Mutating a nanobody against an AraD-like aldolase/epimerase

The target is an AraD-like aldolase/epimerase from Betaproteobacteria: MNTPPTLAPESSTPIAQACSALHAAYAKGWITHRDGNISVSDAAGDGFWISQSGVIKAQLNVAQMLHVPADRLVPGRAITAPAGASGEFALHQLLQALLPAGFNTVLHLHPTHIVAAMFANWDLRELSEQFPEVTRYTRVGRNVPPLAATSEELARACAASFAPPQSDMPHIVGLDRHGCVAIGHSPFDAFEHVERLEHVCQMVLASGARHTAIAQTVASGIKAAQAIQTA

The starting nanobody, numbered sequentially along its chain: QVQLVESGGGSVQAGGSLRLSCAASGVLDRLIRMGWFRQAPGKQREFVAAILLLLDEIYYADSVKGRFTITRDNAKNTMYLQMDSLKPEDTAVYYCNAYVKRPGRGAEEYWGQGTQVTVSS

A model of the two together, with the target as the first chain:
Amino acid sequence: MNTPPTLAPESSTPIAQACSALHAAYAKGWITHRDGNISVSDAAGDGFWISQSGVIKAQLNVAQMLHVPADRLVPGRAITAPAGASGEFALHQLLQALLPAGFNTVLHLHPTHIVAAMFANWDLRELSEQFPEVTRYTRVGRNVPPLAATSEELARACAASFAPPQSDMPHIVGLDRHGCVAIGHSPFDAFEHVERLEHVCQMVLASGARHTAIAQTVASGIKAAQAIQTA
Amino acid sequence: QVQLVESGGGSVQAGGSLRLSCAASGVLDRLIRMGWFRQAPGKQREFVAAILLLLDEIYYADSVKGRFTITRDNAKNTMYLQMDSLKPEDTAVYYCNAYVKRPGRGAEEYWGQGTQVTVSS
Repeated sequence: MNTPPTLAPESSTPIAQACSALHAAYAKGWITHRDGNISVSDAAGDGFWISQSGVIKAQLNVAQMLHVPADRLVPGRAITAPAGASGEFALHQLLQALLPAGFNTVLHLHPTHIVAAMFANWDLRELSEQFPEVTRYTRVGRNVPPLAATSEELARACAASFAPPQSDMPHIVGLDRHGCVAIGHSPFDAFEHVERLEHVCQMVLASGARHTAIAQTVASGIKAAQAIQTA
Repeated sequence: QVQLVESGGGSVQAGGSLRLSCAASGVLDRLIRMGWFRQAPGKQREFVAAILLLLDEIYYADSVKGRFTITRDNAKNTMYLQMDSLKPEDTAVYYCNAYVKRPGRGAEEYWGQGTQVTVSS
């Protein structure tokens, strides 16, 4: 049994950190061998690197990150995916274009409990709002409806979730019946957004609670707390 | 470096129409997104509509779908928001927004000064 890989130290390059994030995602069971993908902006923020399609993500190395140079990112014009790029290239192209200053990462994973929560009809944003530990660090968007993997419709629906300005832009959205997409200041940061939401989804599902029951309990608790705090 | 000038605001009765314009000027060679946002008094600014110029994709907030239409004149770098079936809830200052990525400078976000839209009952 292999020791799960850890995320690379902060001093490593963003590309090396991207590889480490996918190694860790595989070790946690959030992807299978050949799914999951990540992109990281250039230092200047005008081009990006994207993981190669069809490679074993537990073994992703920097040579398997493909560069999309800035001069191919013409405003108002879609570009053809570079040969070998991830099947989710359109999603990464749109989101990389939308990233605010200081963000460099787009991360797509298939974490079990995030997907299971959506399958059980949880709205992830509503669920996360009940957990202050999550909302302190991670803004969760509305679930993206079920759409075909690698499709242009999925890429466009996901990009719409990130259209708000930075103050309202989510860090992570669920893709119903599929996975999630997170953005971050680094691969570590994006990975932590996935980790936070996945952990909360795991706790909720392990509790056996249903969406309606948890929402009612939180609302009642808020009312009771407000009544007690009246001086 | 980038300037956005809104126009077309005004007062109208419920059910009426207005058309907003946003003219962009300056260094626009990596213009990624143009959009409309609005802020009612005492509320947070909210998304209305946007064009992602990379794929010419258009997005609307649920509250305005079917009533508002965003278009762009690429030759003039001008974006329009046609607002039909206006409701009192649409009363707000409407802001034009542009998102630009430049080589060596990263991402920059620009806002116009805003134009008032008032919809009376």

All structures and binding effects described here are computed, so however plausible they look, they remain unmeasured predictions.

The first candidate makes D29->S in CDR1 and R102->L in CDR3. The binder's D29 has no lasting contact, and its R102 only grazes target D46. Predicted binding is stronger, and both mutations are kept. Neither new side chain adds a contact, but the nanobody shifts: its I32 and L54 gain target L98 and L94 respectively, its L52 moves from L98 to A163, and its Y59 leaves A160. The benefit may come indirectly from this reseating.

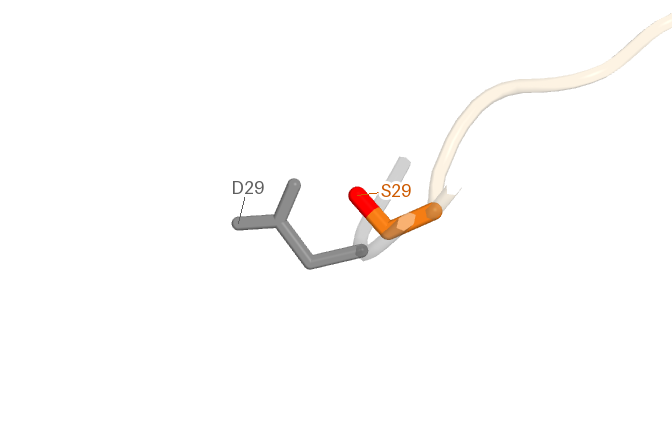
D29->S, with no target residue near enough to draw; close-ups show old side chains in gray, new ones in orange and target residues in blue. Throughout, dashed lines are the polar contacts of just the one model drawn; the discussion ignores those that don't recur across predictions.

Next come R33->V in CDR1 and A107->I in CDR3. R33 hydrogen-bonds to the backbone of target P164, while A107 pairs its backbone with target L99 and A101. The predicted effect is negative, and no reliable complex emerges. Valine cannot supply arginine's hydrogen bond, and a branched isoleucine may disturb the backbone pairing; either could be responsible.

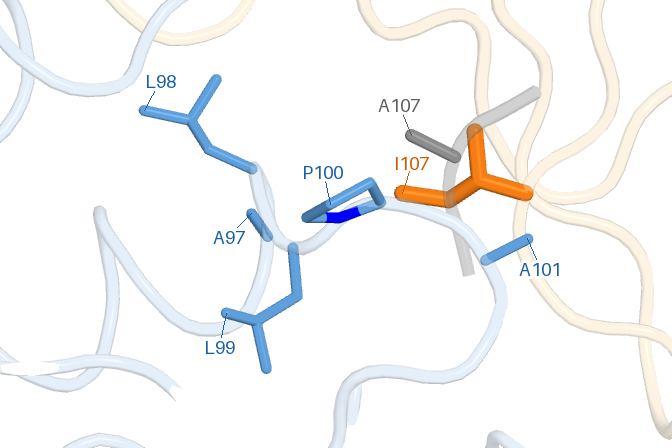
A107->I beside target A97 through A101.

R30->G in CDR1 is paired with Y59->T in CDR2. R30 brushes target D46, and Y59 rests against target P165. This candidate has stronger predicted binding and becomes the best design so far. G30 makes no regular contact and T59 still meets P165, so the contacts leave the gain unexplained.

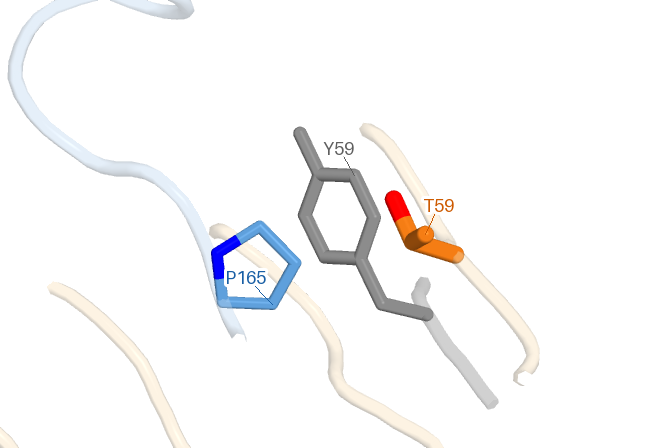
Y59->T beside target P165.

Another candidate combines I32->D in CDR1 with E57->M in CDR2. I32 lies against target L98, whereas E57 just reaches target A160. Predicted binding is much weaker, with no dependable placement of the nanobody. Putting a carboxylate against a leucine is the likelier problem, though the methionine may contribute.

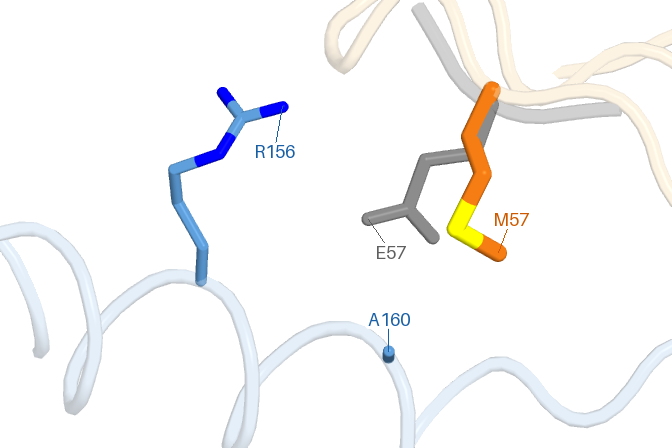
E57->M laid onto the earlier pose, with target R156 and A160.

In CDR3, R105->K accompanies A107->S. R105 skims target A101 and G102, and A107 has its backbone bonds to target L99 and A101. The pair has a negative predicted effect. K105 finds no stable partner, S107 bonds to L99 but not A101, and the binder's Y99 loses its hydrogen bond to target L98. The loop seems to sit less securely despite such modest substitutions.

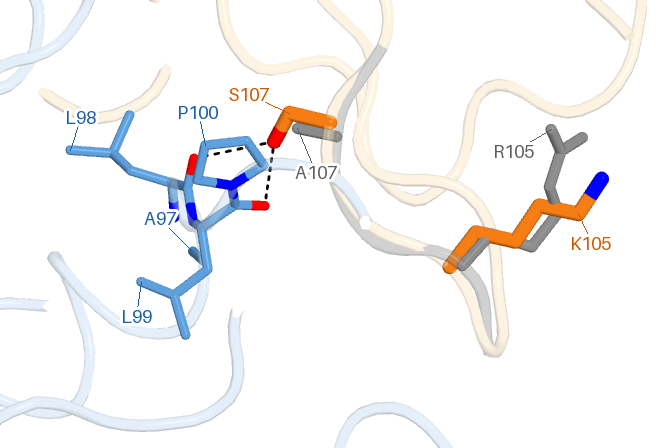
A107->S and R105->K, with target A97 through P100.

L54->I and T59->Y both alter CDR2, where L54 covers target L94 and L98 and T59 touches target P165. Here predicted binding is weaker. I54 retains both leucines, but the restored tyrosine misses P165 and only grazes A160. Together with the earlier gain, this suggests that threonine suits position 59 better, although neither comparison isolates it.

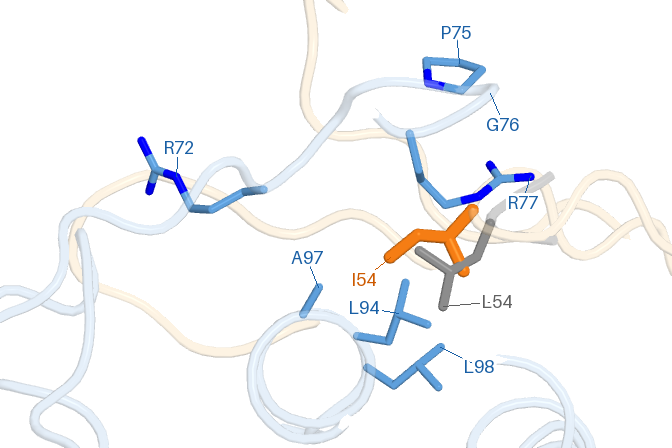
L54->I near target P75, G76, L94, A97 and L98.

The next pair is D56->Y in CDR2 and R105->H in CDR3. D56 has no consistent partner, and R105 lightly touches target A101 and G102. The predicted effect is strongly negative. Y56 does reach target G76, but the neighboring binder residue L55 loses A159, and H105 merely brushes target D46. The new aromatic contact may come at the expense of CDR2's existing fit.

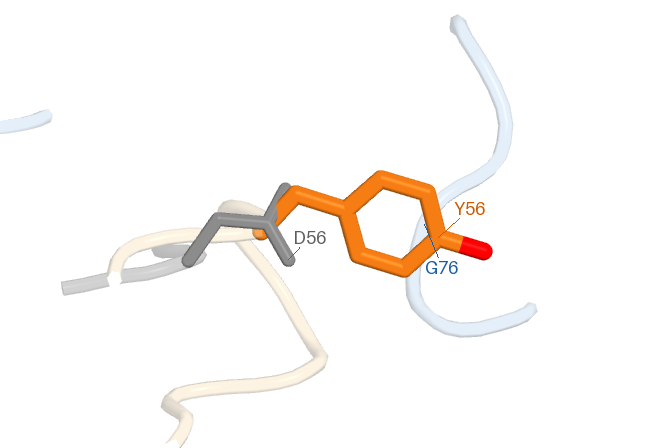
D56->Y beside target G76.

L52->F and L54->N replace two CDR2 leucines, the first lying against target A163 and the second against target L94 and L98. Predicted binding comes out far weaker, and the model cannot settle on a pose. Phenylalanine may be too large at 52, while asparagine would bring a polar amide onto a greasy helix surface.

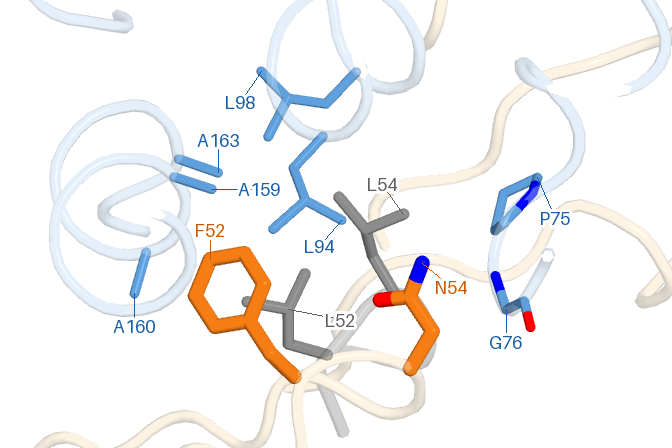
L54->N and L52->F, with target L94, L98, A163 and nearby residues.

A triple candidate carries L54->F, R105->S and E108->L. L54 sits on target L94 and L98, and the two CDR3 residues make only glancing contacts around target A101. The combined predicted effect is negative. F54 keeps both leucines and adds A159, S105 grazes D46, and L108 stays marginal. The binder's E57 gains a salt bridge to R156 and its R33 a hydrogen bond to A163. Around target P165, however, the binder's F37 gains contact while F47 and T59 lose it. These exchanges do not single out a cause.

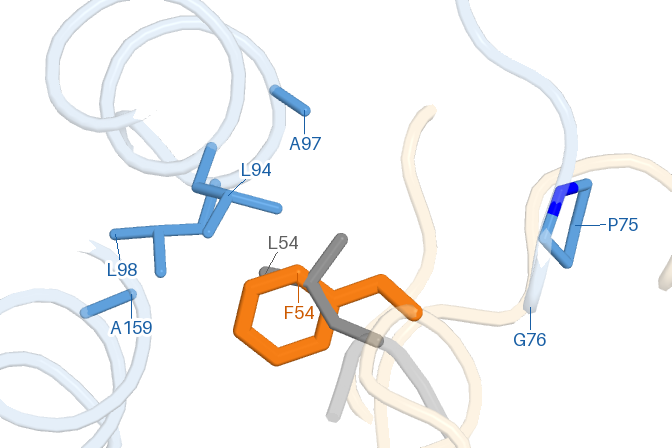
L54->F near target P75, L94, A97, L98 and A159.

L54->F is also tried with L55->V. Beside L54 and its two target leucines, L55 spans target L94, R156, A159 and A160, with a backbone hydrogen bond to R156. Binding is predicted to be weaker. V55 holds only R156, and F54 leaves the leucines to skim G76 and R156. The binder's K101 gains a salt bridge to D46 but loses A97. Much of CDR2's hydrophobic contact has gone, perhaps because valine is too short to bridge the two helices.

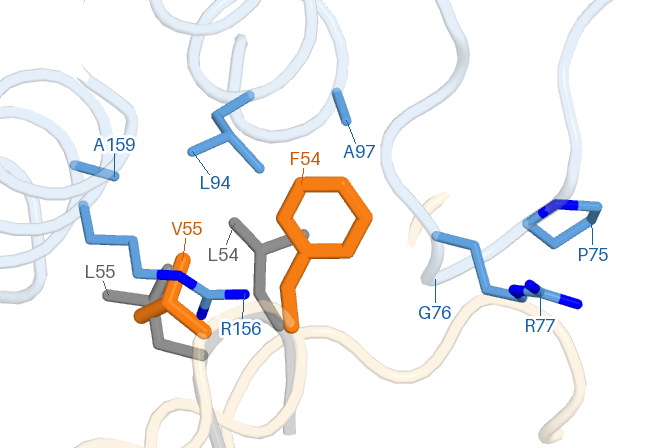
L54->F and L55->V, with target G76, L94, R156, A159 and nearby residues.

Three CDR2 mutations follow: L53->F, L54->N and E57->D. L53 has no persistent contact, L54 lies on target L94 and L98, and E57 is at the edge of target A160. The predicted effect is large and negative, leaving no credible pose. Both candidates with N54 end this way, consistent with a need for a nonpolar side chain there, though each carries other mutations.

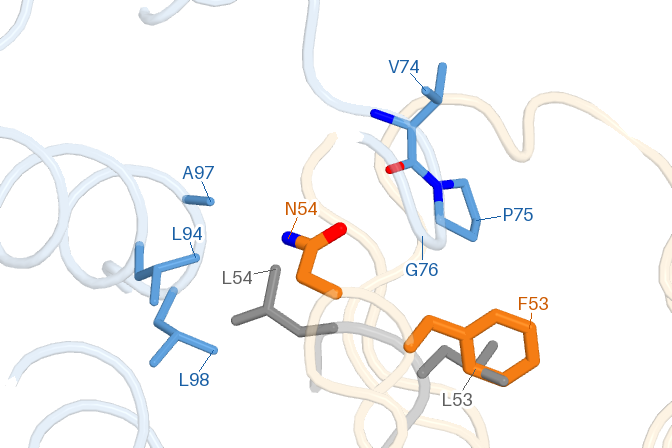
L54->N and L53->F near target P75, L94, A97 and L98.

L52->V in CDR2 comes with Y99->F and V100->F in CDR3. L52 contacts target A163, the binder's Y99 hydrogen-bonds to the backbone of target L98, and V100 has no regular partner. Predicted binding is stronger, so all three are carried forward. V52 keeps A163, F99 lies against target L98 and P100, and F100 remains unengaged. The pose shifts, bringing the binder's R33 and F37 against P165 and its L54 against L73, while I32 leaves L98 and R33 gives up its bond to P164. Better nonpolar fit plausibly outweighs the lost hydrogen bonds.

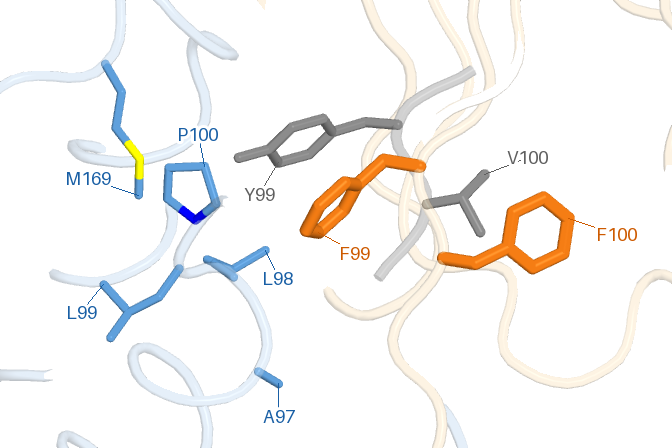
Y99->F and V100->F, with target A97 through P100 and M169.

On this background, L54->F is combined with P103->L in CDR3. L54 now touches target L73, L94 and L98, and P103 touches target A70 and R72. The predicted effect is positive, making this the best design so far. F54 spreads across target P75, L94, A97 and L98, and L103 retains A70. The binder's V52 gains L98, L55 trades L94 for R156, and CDR3 loses hydrogen bonds to G45 and Q166. Since F54 appeared in two weaker candidates, its value probably depends on its surroundings, perhaps the smaller V52, or else L103 supplies the gain.

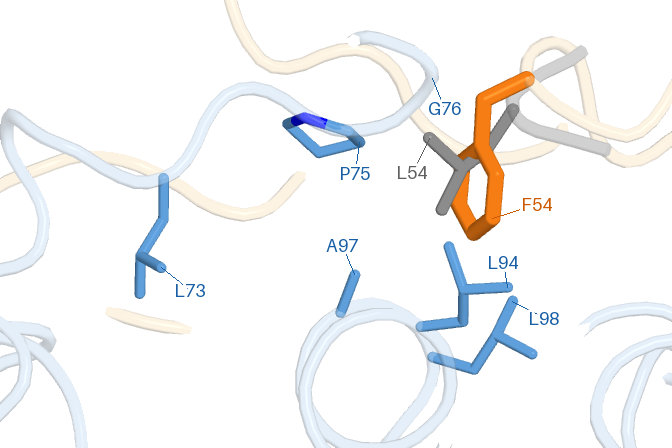
L54->F among target L73, P75, G76, L94, A97 and L98.

I32->M in CDR1 is joined by G104->L in CDR3. I32 only grazes target A97 and L98, while G104 makes a backbone hydrogen bond with target A44. Predicted binding is much weaker. M32 meets A97, and L104 contacts target G45, G47, A70, L73 and Q96 but no longer bonds to A44. The nanobody shifts, gaining some contacts but losing those of R33 with P165, F47 with D168 and E57 with A163. A side chain at 104 may wedge the loop out of position despite all it touches.

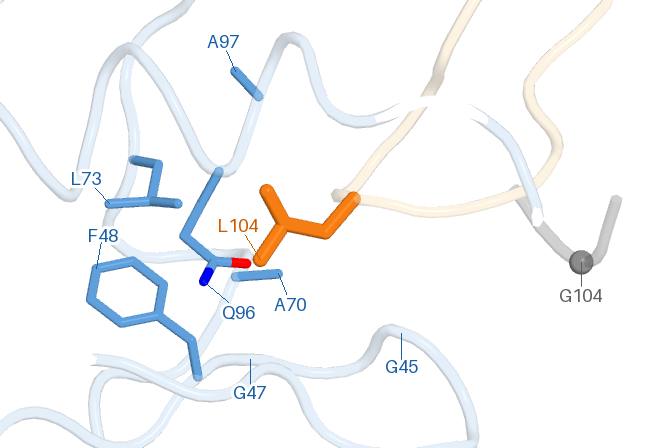
G104->L with the old binder laid onto the new pose, near target G45, G47, A70, L73 and Q96.

Another candidate makes V52->M and R105->F. V52 sits between target L98 and A163, and R105 now shares a backbone hydrogen bond with target A44. The predicted effect is sharply negative, and no trustworthy complex forms in the model. Methionine may crowd the space that valine fills, or phenylalanine may unsettle CDR3.

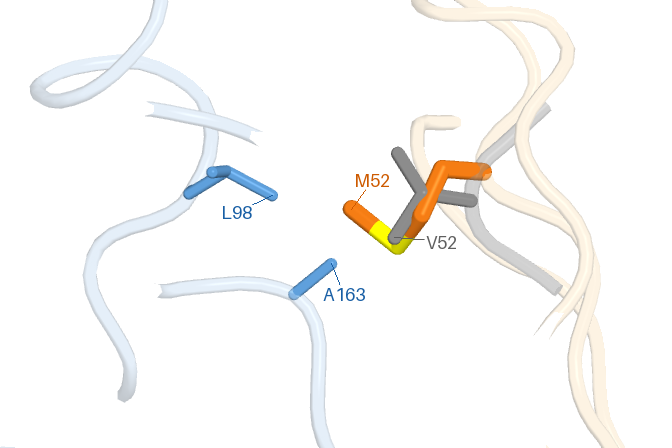
V52->M with target L98 and A163.

V52->L is tested alongside K101->Y in CDR3. V52 touches target L98 and A163, while K101 lies along target A97 and hydrogen-bonds to the backbones of Q96 and L99. Predicted binding is far weaker, without a convincing pose. Leucine was tolerated at 52 in earlier designs, so suspicion falls mainly on the tyrosine, which cannot reproduce the way lysine's flexible amine reaches backbone carbonyls. Crowding between L52 and F54 is also possible.

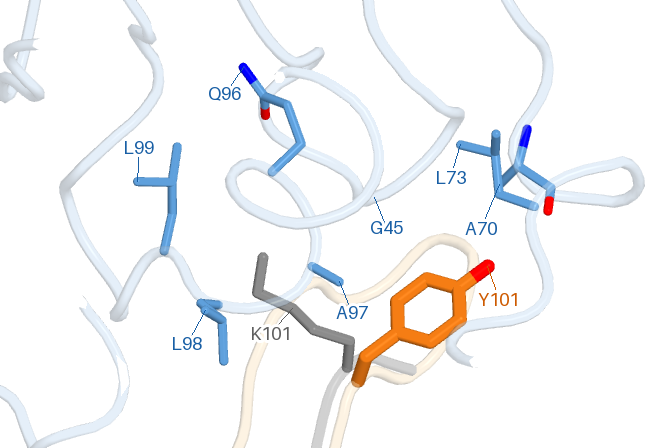
K101->Y laid onto the earlier pose, near target Q96 through L99.

The best design overall is the candidate that added L54->F and P103->L, and it also carries D29->S, R30->G, L52->V, Y59->T, Y99->F, V100->F and R102->L. Its interface is modelled with confidence, and its predicted binding is much stronger than the starting nanobody's.

Its sequence is: QVQLVESGGGSVQAGGSLRLSCAASGVLSGLIRMGWFRQAPGKQREFVAAIVLFLDEITYADSVKGRFTITRDNAKNTMYLQMDSLKPEDTAVYYCNAFFKLLGRGAEEYWGQGTQVTVSS

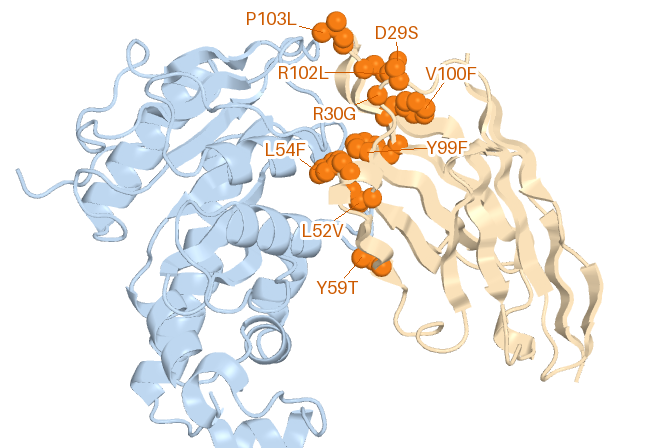
The final complex, with the target pale blue, the binder pale orange and side chains that differ from the start as orange spheres.

For this target, the predictions favor nonpolar coverage of the surface from L94 to P100, provided by a compact valine at binder position 52, leucine or, in the right setting, phenylalanine at 54, and phenylalanine at 99. The binder's L55 reaches the helix bearing R156 and A159, while R33, F37, F47 and a small T59 gather around the target's P164 and P165. In CDR3, they favor lysine at 101 for bonding to the target backbone, glycine at 104 and arginine at 105 for pairing with target A44, and a small alanine at 107.

The changes to avoid appear to be polar side chains at 54, charge at 32, shortening L55, bulk at 52, 56 or 104, and replacing R33, K101 or R105. Each was tested alongside other mutations, so these preferences are inferences, and extra contacts seem to help only when the existing fit survives.